A binder at this site on a bilaterian adenine phosphoribosyltransferase had to cover a surface of helices and a terminal strand, where nonpolar side chains lie among charged and hydroxyl-bearing ones. The chemical problem was to bury the former while accommodating the latter. All structures and binding outcomes described here were computed, and none was measured.

Target sequence: MVASRHVLRDIFSVLNTPSAARDLVSLLESHIHEKCPQVDVFVGLESRGFLFGLPLSTSFFKPFIPIRKKGKLPGKTKEVSFKLEYGEDVFEIQAESIKPGQCVVILDDLLATGGSLKAANELVSSMGGTVGLNLVCIELKDLQGRNNITSPVQSVLQL

Starting binder, an 85-residue minibinder: PSEAEEELKELEKLLREKKEALAEAKEEKRIFEAEGDPENEEALKEIEQKMKQYRLAIRVLEQMIKNLEEEEEEEDEEEEEEEEQ

In silico complex, binder last:
Amino acid sequence: MVASRHVLRDIFSVLNTPSAARDLVSLLESHIHEKCPQVDVFVGLESRGFLFGLPLSTSFFKPFIPIRKKGKLPGKTKEVSFKLEYGEDVFEIQAESIKPGQCVVILDDLLATGGSLKAANELVSSMGGTVGLNLVCIELKDLQGRNNITSPVQSVLQL
Amino acid sequence: PSEAEEELKELEKLLREKKEALAEAKEEKRIFEAEGDPENEEALKEIEQKMKQYRLAIRVLEQMIKNLEEEEEEEDEEEEEEEEQ
Repeated sequence: MVASRHVLRDIFSVLNTPSAARDLVSLLESHIHEKCPQVDVFVGLESRGFLFGLPLSTSFFKPFIPIRKKGKLPGKTKEVSFKLEYGEDVFEIQAESIKPGQCVVILDDLLATGGSLKAANELVSSMGGTVGLNLVCIELKDLQGRNNITSPVQSVLQL
Repeated sequence: PSEAEEELKELEKLLREKKEALAEAKEEKRIFEAEGDPENEEALKEIEQKMKQYRLAIRVLEQMIKNLEEEEEEEDEEEEEEEEQ
């Protein structure tokens, strides 16, 4: 199984080639236009989800809100704990960054087991947001992480 | 075969499949363009999207194979140096 060998899923090999990076962003935009054209807010997971948040935020003219590990965001935050293979982690989002009823697209580079993405969904929901789409660059299909996510999921590459 | 060798075989299989899919998409695009039918516009857009996806997949797979091969070469070189000492 490709993912279980800890072979790096290195999105940086795409990002260091401008034509490939442009294609990746173009495909992400196409998925949003098709599956969640009503997006109000982009939310990106630390840290590689941030890389796609800025170009999409500017392209769609919608705010970008980061999710970070505990202690890294200023001001009041909401948090969610989630389990990792080797322990537990805490994600935070700035309070009031998402308003009730807003449609959210959640961004990350990789969907493996789905734990971090599931935690992000819980966090957005706790703020009254509706997750219209979870959009990732690479999905490791054999890990079936999308089964842990109840809102829509799209991936650019399925490996 | 080792787990690394099995991963390489799987990655190489996926790479061949994506390269074949890209070649097929390129030929399909050429045929639609030669026809010049304005009704093919949406089909051409879909082919272009597939081609982008296949090119990205090929790039990612090629890098994964290179990384895995380099890791095995580094391990072999370290083992040889230790044996010579």

The starting design, which served as the first lead, met the target mainly through its second helix. Each round edited the current lead and was compared with it.

Round 1 put methionine in place of Arg55, a second-helix residue that formed a salt bridge with target Asp23. Predicted affinity decreased, and the edit was dropped. Methionine made no lasting contact, probably because an uncharged side chain offers little to a carboxylate.

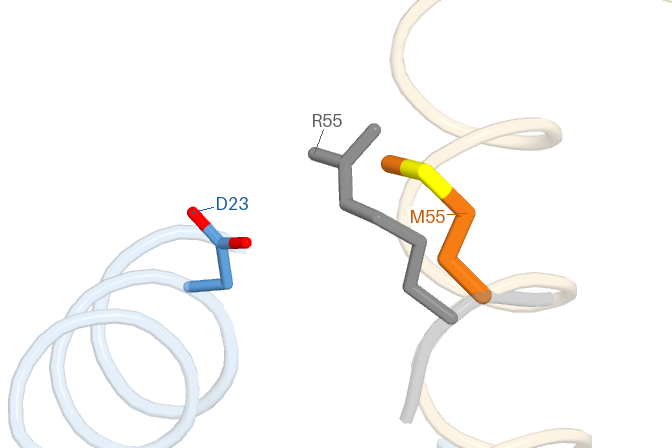
Methionine (orange) in place of binder Arg55 (gray), with target Asp23 (blue). Each close-up shows one of several predicted models, with close polar atoms joined by dashes; the text follows the consensus of the predictions, so the two can differ.

Round 2 introduced aspartate in place of Glu3, which lay in the first helix without a stable target contact. Predicted binding was essentially unchanged, so Glu3 stayed. The shorter acid was equally unengaged, and new packing of binder Leu68 on target His6 brought no evident benefit.

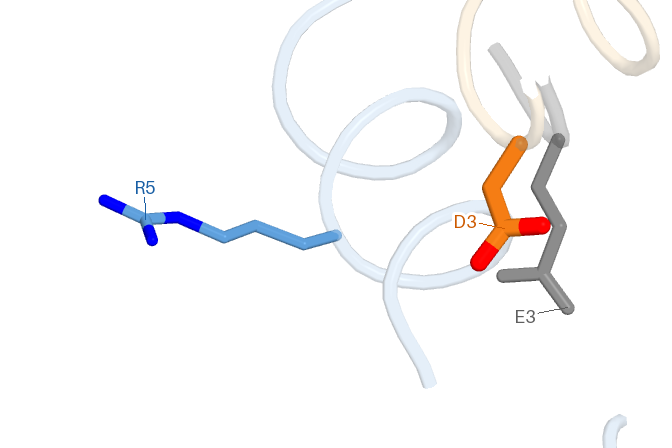
Aspartate in place of binder Glu3, with target Arg5.

Round 3 combined tyrosine in place of Leu11, leucine in place of Gln49 and methionine in place of Ala57. Gln49 had hydrogen-bonded to target Ser30, while Leu11 and Ala57 had only grazed target Val2 and Leu157, respectively. The variant was predicted to bind better and became the current lead. Leu49 packed against target Leu27 and Ser30, Met57 lay along the strand from Leu157 to Leu159, and binder Gln53 gained packing on Leu157. Tyr11 had no persistent partner. Greater nonpolar burial was a plausible cause, although no edit could be credited alone.

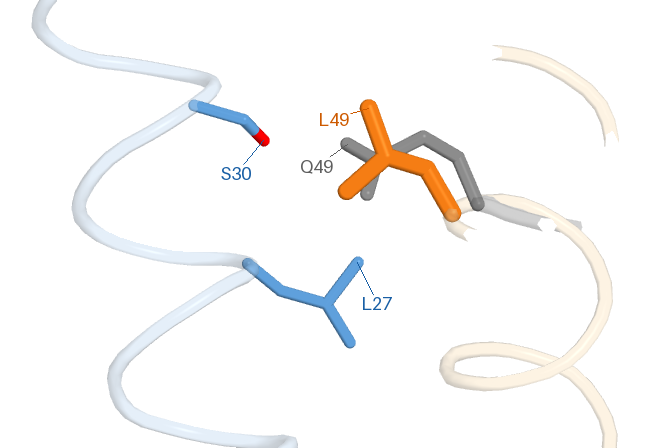
Leucine in place of binder Gln49, with target Leu27 and Ser30.

In round 4, arginine was tested in place of Glu10, a first-helix residue that made no regular contact. Predicted affinity increased, and the edit was carried forward. Arg10 formed a salt bridge with target Asp142, while binder Leu56 lost its packing on target Val14. The charge reversal probably gave the first helix an electrostatic hold on the target.

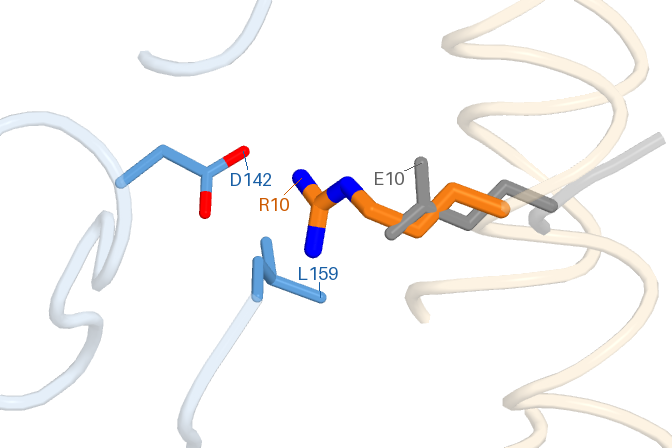
Arginine in place of binder Glu10, with target Asp142 and Leu159.

Round 5 placed aspartate in place of Glu74, which sat late in the second helix and did not engage the target. The variant scored level with the current lead and was set aside. Aspartate kept the charge and likewise found no partner.

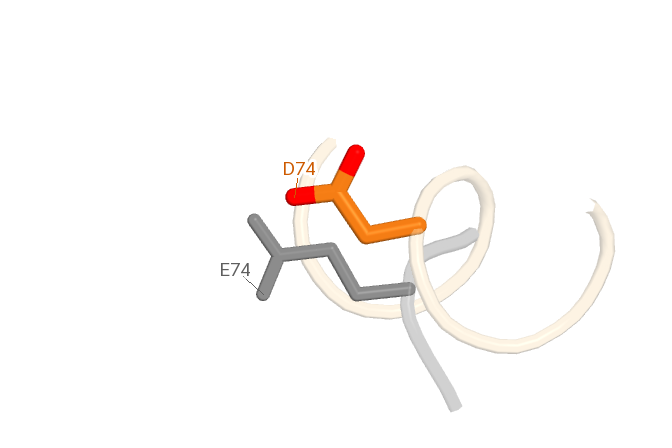
Aspartate in place of binder Glu74, with the old binder laid onto the new pose and no target residue near enough to draw.

Round 6 brought histidine in place of Arg10, tyrosine in place of Met57 and threonine in place of Leu61. Arg10 had paired with target Asp142, Met57 had covered the terminal strand, and Leu61 had rested on its Leu159. Predicted binding stayed about the same, and the current lead was retained. His10 only brushed Leu159, and both Thr61 and binder Met64 lost their hold on it. Tyr57 packed on Leu157 and Leu159 and hydrogen-bonded to Gln158, including its backbone, while binder Leu56 regained target Val14. These gains may have offset the losses, including that of the salt bridge.

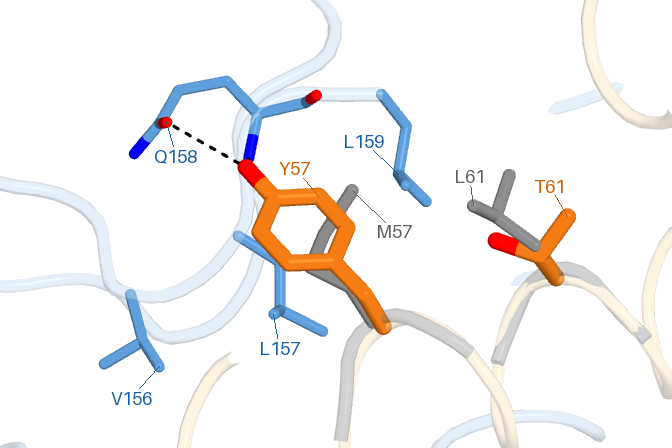
Tyrosine in place of binder Met57 and threonine in place of Leu61, with target Val156 through Leu159.

Round 7 used valine in place of Leu49, glutamate in place of Gln53 and glutamine in place of Arg55. Leu49 had packed on target Leu27 and Ser30, Gln53 had touched Leu27 and hydrogen-bonded to the Val156 backbone, and Arg55 had paired with Asp23. This variant was predicted to bind worse and was discarded. Val49 scarcely reached Leu27, Glu53 kept the packing without the hydrogen bond, and Gln55 only skimmed Asp23. Binder Lys52 gained a hydrogen bond to target Ser26. The decline agreed with round 1, but any of the edits could have contributed.

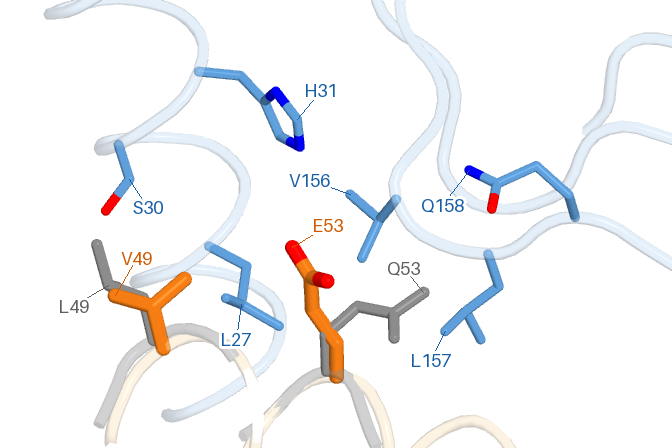
Glutamate in place of binder Gln53 and valine in place of Leu49, with target residues including Leu27, Ser30 and Val156.

Round 8 tested valine in place of Lys52, which lay against target Asp23 and Leu27. Predicted binding was reduced, so lysine was kept. Valine touched the same residues, but its binder neighbors lost contacts: Leu49 with Leu27, and Arg55 and Leu56 with Asp23. The long, positively charged lysine may have helped seat this part of the helix.

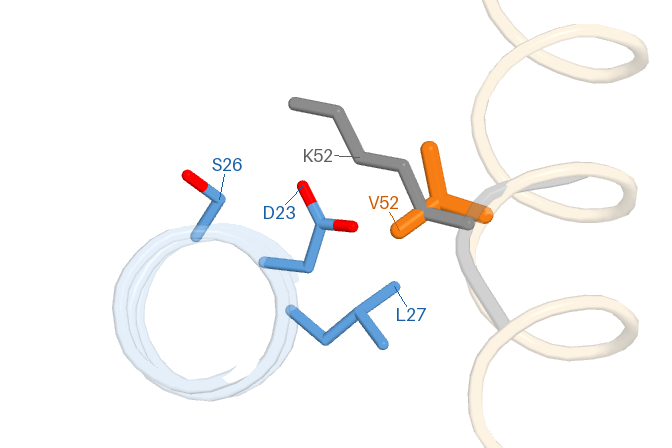
Valine in place of binder Lys52, with target Asp23, Ser26 and Leu27.

Round 9 paired phenylalanine in place of Met57, which covered target Leu157 through Leu159, with aspartate in place of the unengaged Glu74. Predicted affinity held steady, and neither edit was adopted. Phe57 covered the same stretch and Asp74 remained free, suggesting that the strand accepted a ring as readily as a flexible chain.

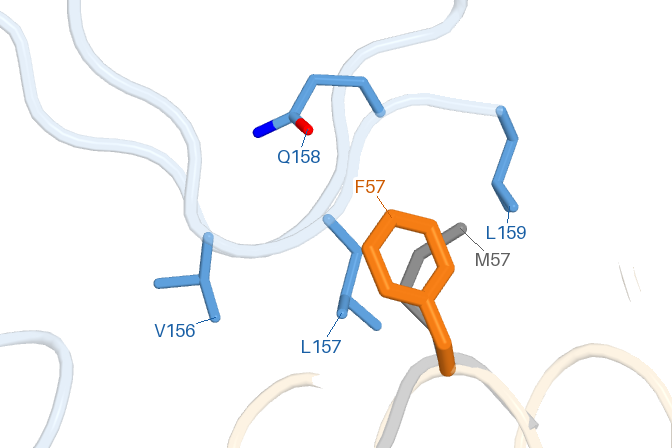
Phenylalanine in place of binder Met57, with target Val156 through Leu159.

Round 10 returned to a position without target contacts, with serine in place of Glu74. The variant scored about the same as the current lead and was not kept. Serine found no partner either, so charge here appeared to matter little.

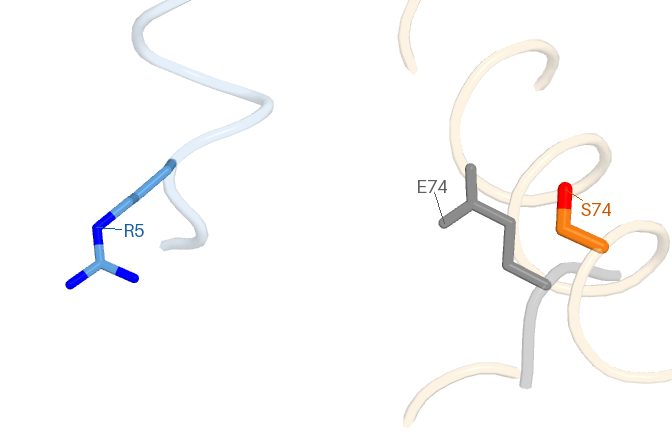
Serine in place of binder Glu74, with target Arg5.

Round 11 introduced asparagine in place of Lys52, the residue resting on target Asp23 and Leu27. Predicted affinity decreased sharply, and the edit was rejected. Asparagine preserved both contacts, but the salt bridge from binder Arg55 to Asp23 disappeared, as it had with valine. Both replacements were shorter and uncharged, so either property could have mattered. The contacts did not explain why asparagine cost so much.

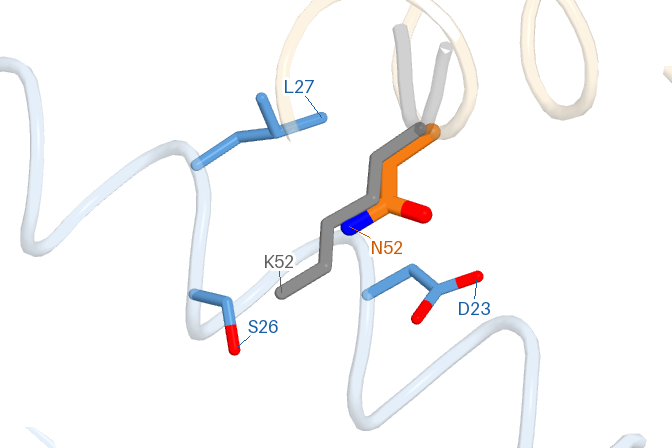
Asparagine in place of binder Lys52, with target Asp23, Ser26 and Leu27.

In round 12, asparagine stood in place of Gln63, which had packed on target Asp10. Predicted binding showed no clear change, and the current lead remained. The shorter amide only grazed Asp10 and Ser13, implying that the original packing contributed little.

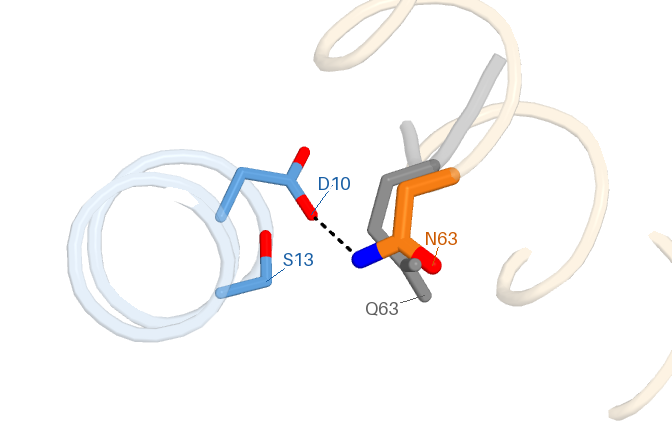
Asparagine in place of binder Gln63, with target Asp10 and Ser13.

Round 13 combined glycine in place of Gln63, which leaned on target Asp10, with glutamine in place of Met64, which packed on target Val7 and Leu159. Predicted binding was improved, and this variant became the current lead. Gly63 hardly touched Asp10, whereas Gln64 hydrogen-bonded to it and packed against His6, Asp10 and Leu159. Binder Leu56 recovered target Val14, and binder Arg59 gained a hydrogen bond to target Ser13. An amide may have suited this partly polar patch, and glycine may have made room, but the edits were not tested separately.

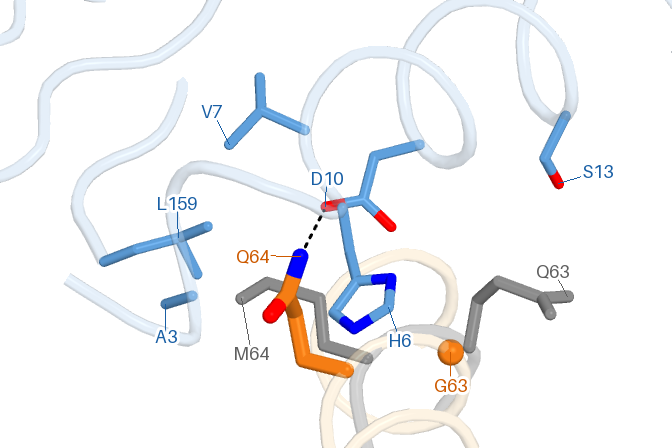
Glutamine in place of binder Met64 and glycine in place of Gln63, with target residues including His6, Val7, Asp10 and Leu159.

Round 14 tried leucine in place of Val60 and glycine in place of Asn67. Val60 had packed on target Asp10 and Leu159, and Asn67 had hydrogen-bonded to target His6 and Arg9. The variant was predicted to bind far worse and was abandoned. Leu60 contacted Asp10, Val14, Ile138 and Leu157, while Gly67 lost the hydrogen bonds. Contacts with the target strand shifted: binder Leu61 gained Leu157, but Gln53 lost the Val156 backbone, Leu56 lost Leu157 and Met57 lost Gln158. The bulkier leucine may have displaced the helix, or a second nearby glycine may have loosened it.

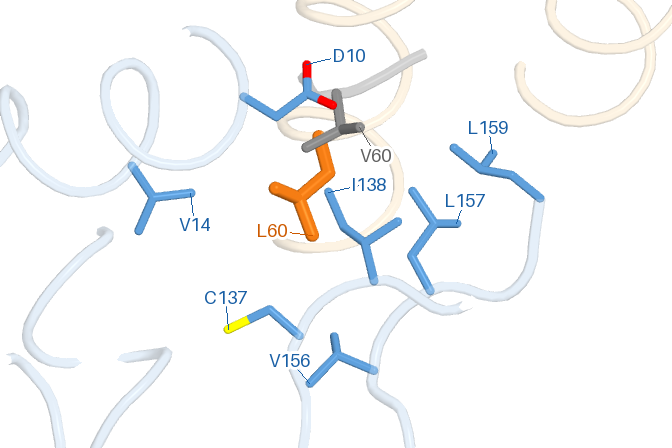
Leucine in place of binder Val60, with target residues including Asp10, Val14, Ile138 and Leu157.

Round 15 put isoleucine in place of Glu7, whose negative charge lay close to target Asp142. Predicted affinity was much the same, so Glu7 was retained. Isoleucine lightly touched target Val2 and Ala3, and binder Asn67 lost its hydrogen bond to His6. Any relief of repulsion was apparently small or offset.

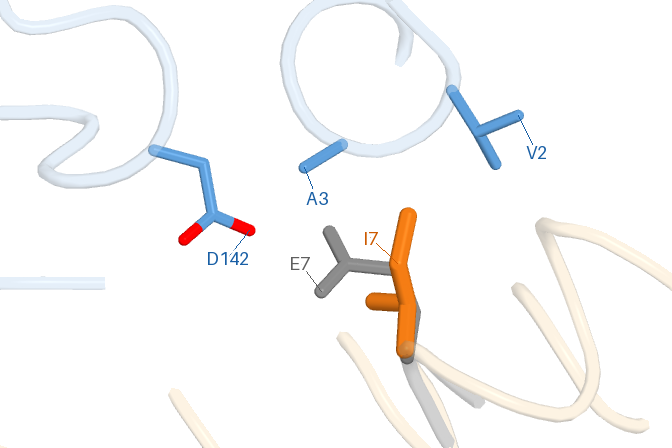
Isoleucine in place of binder Glu7, with target Val2, Ala3 and Asp142.

Round 16 examined threonine in place of Ile47, a second-helix residue without a lasting target contact. Predicted binding was unchanged, and the edit was not carried forward. Threonine also stayed clear of the interface, which probably explained the indifference.

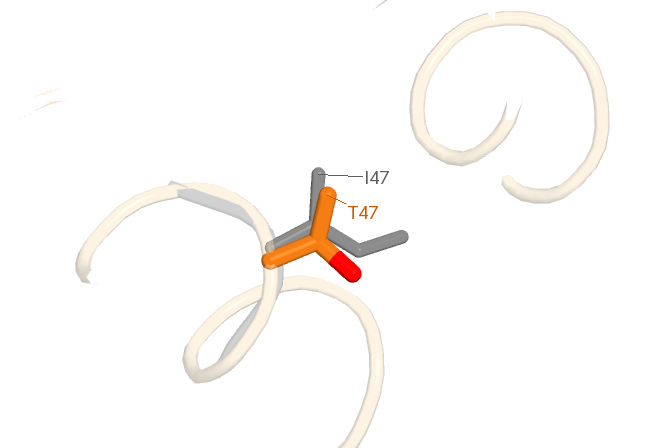
Threonine in place of binder Ile47, with no target residue close enough to draw.

Round 17 joined leucine in place of the unengaged Glu3 with tyrosine in place of Leu49, which packed on target Leu27 and Ser30. The variant scored far below the current lead and was dropped. Leu3 made no stable contact, while Tyr49 kept the packing and added a hydrogen bond to target His31. However, binder Gln53 lost its packing on Leu27, and the hydrogen bonds from Arg59 to Ser13 and from Gln64 to Asp10 disappeared. The large ring may have shifted the helix, although its effect was not isolated.

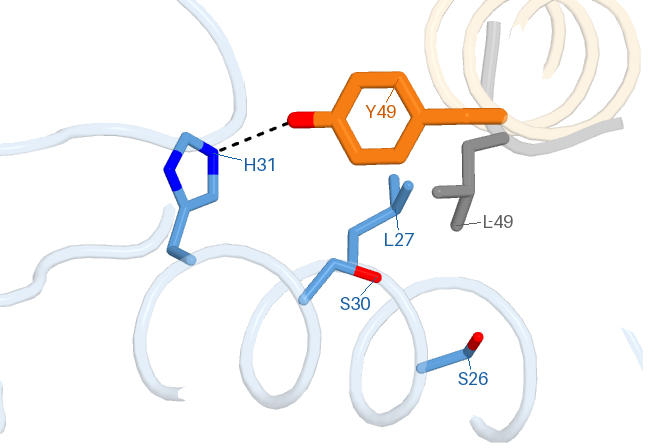
Tyrosine in place of binder Leu49, with target Ser26, Leu27, Ser30 and His31.

The best design was the lead from round 13, carrying Arg10, Tyr11, Leu49, Met57, Gly63 and Gln64. It was predicted to bind far better than the starting design, and its interface was modelled with confidence.

Final binder: PSEAEEELKRYEKLLREKKEALAEAKEEKRIFEAEGDPENEEALKEIELKMKQYRLMIRVLEGQIKNLEEEEEEEDEEEEEEEEQ

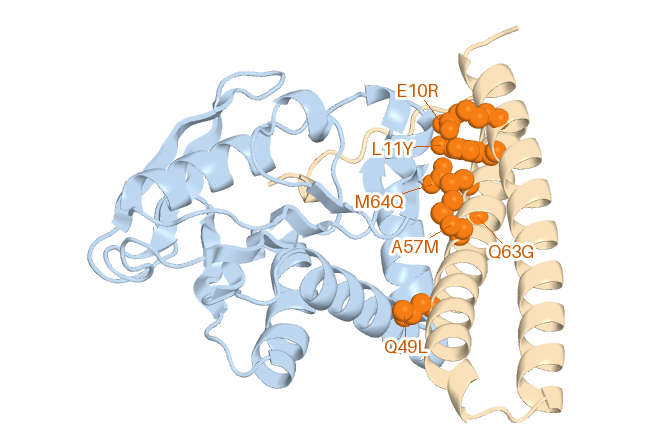
The final complex, with the target in pale blue, the binder in pale orange and side chains that differ from the start as orange spheres.

Overall, the predictions favored a helix with a nonpolar center and polar partners around it. Binder Leu56, which was never varied, covered target Val14, Ala20, Leu24 and Leu157. Position 57 accepted methionine or an aromatic ring along the terminal strand, and binder Tyr11, Val60 and Leu61 gathered on target Leu159. Leucine was favored at position 49 against target Leu27, although the alternatives were tested only alongside other edits.

The clearest preferences were for long, positively charged side chains: Lys52 and Arg55 at target Asp23, and arginine over glutamate at position 10 near target Asp142. The favored design also hydrogen-bonded through Gln53 to the target's Val156 backbone, Arg59 to Ser13 and Thr17, Gln64 to Asp10, and Asn67 to His6 and Arg9. The edits tried at positions 7, 47 and 74 made little difference. The predictions argued against neutral residues at 52 or 55 and, less conclusively, against tyrosine at 49 or leucine at 60 combined with glycine at 67.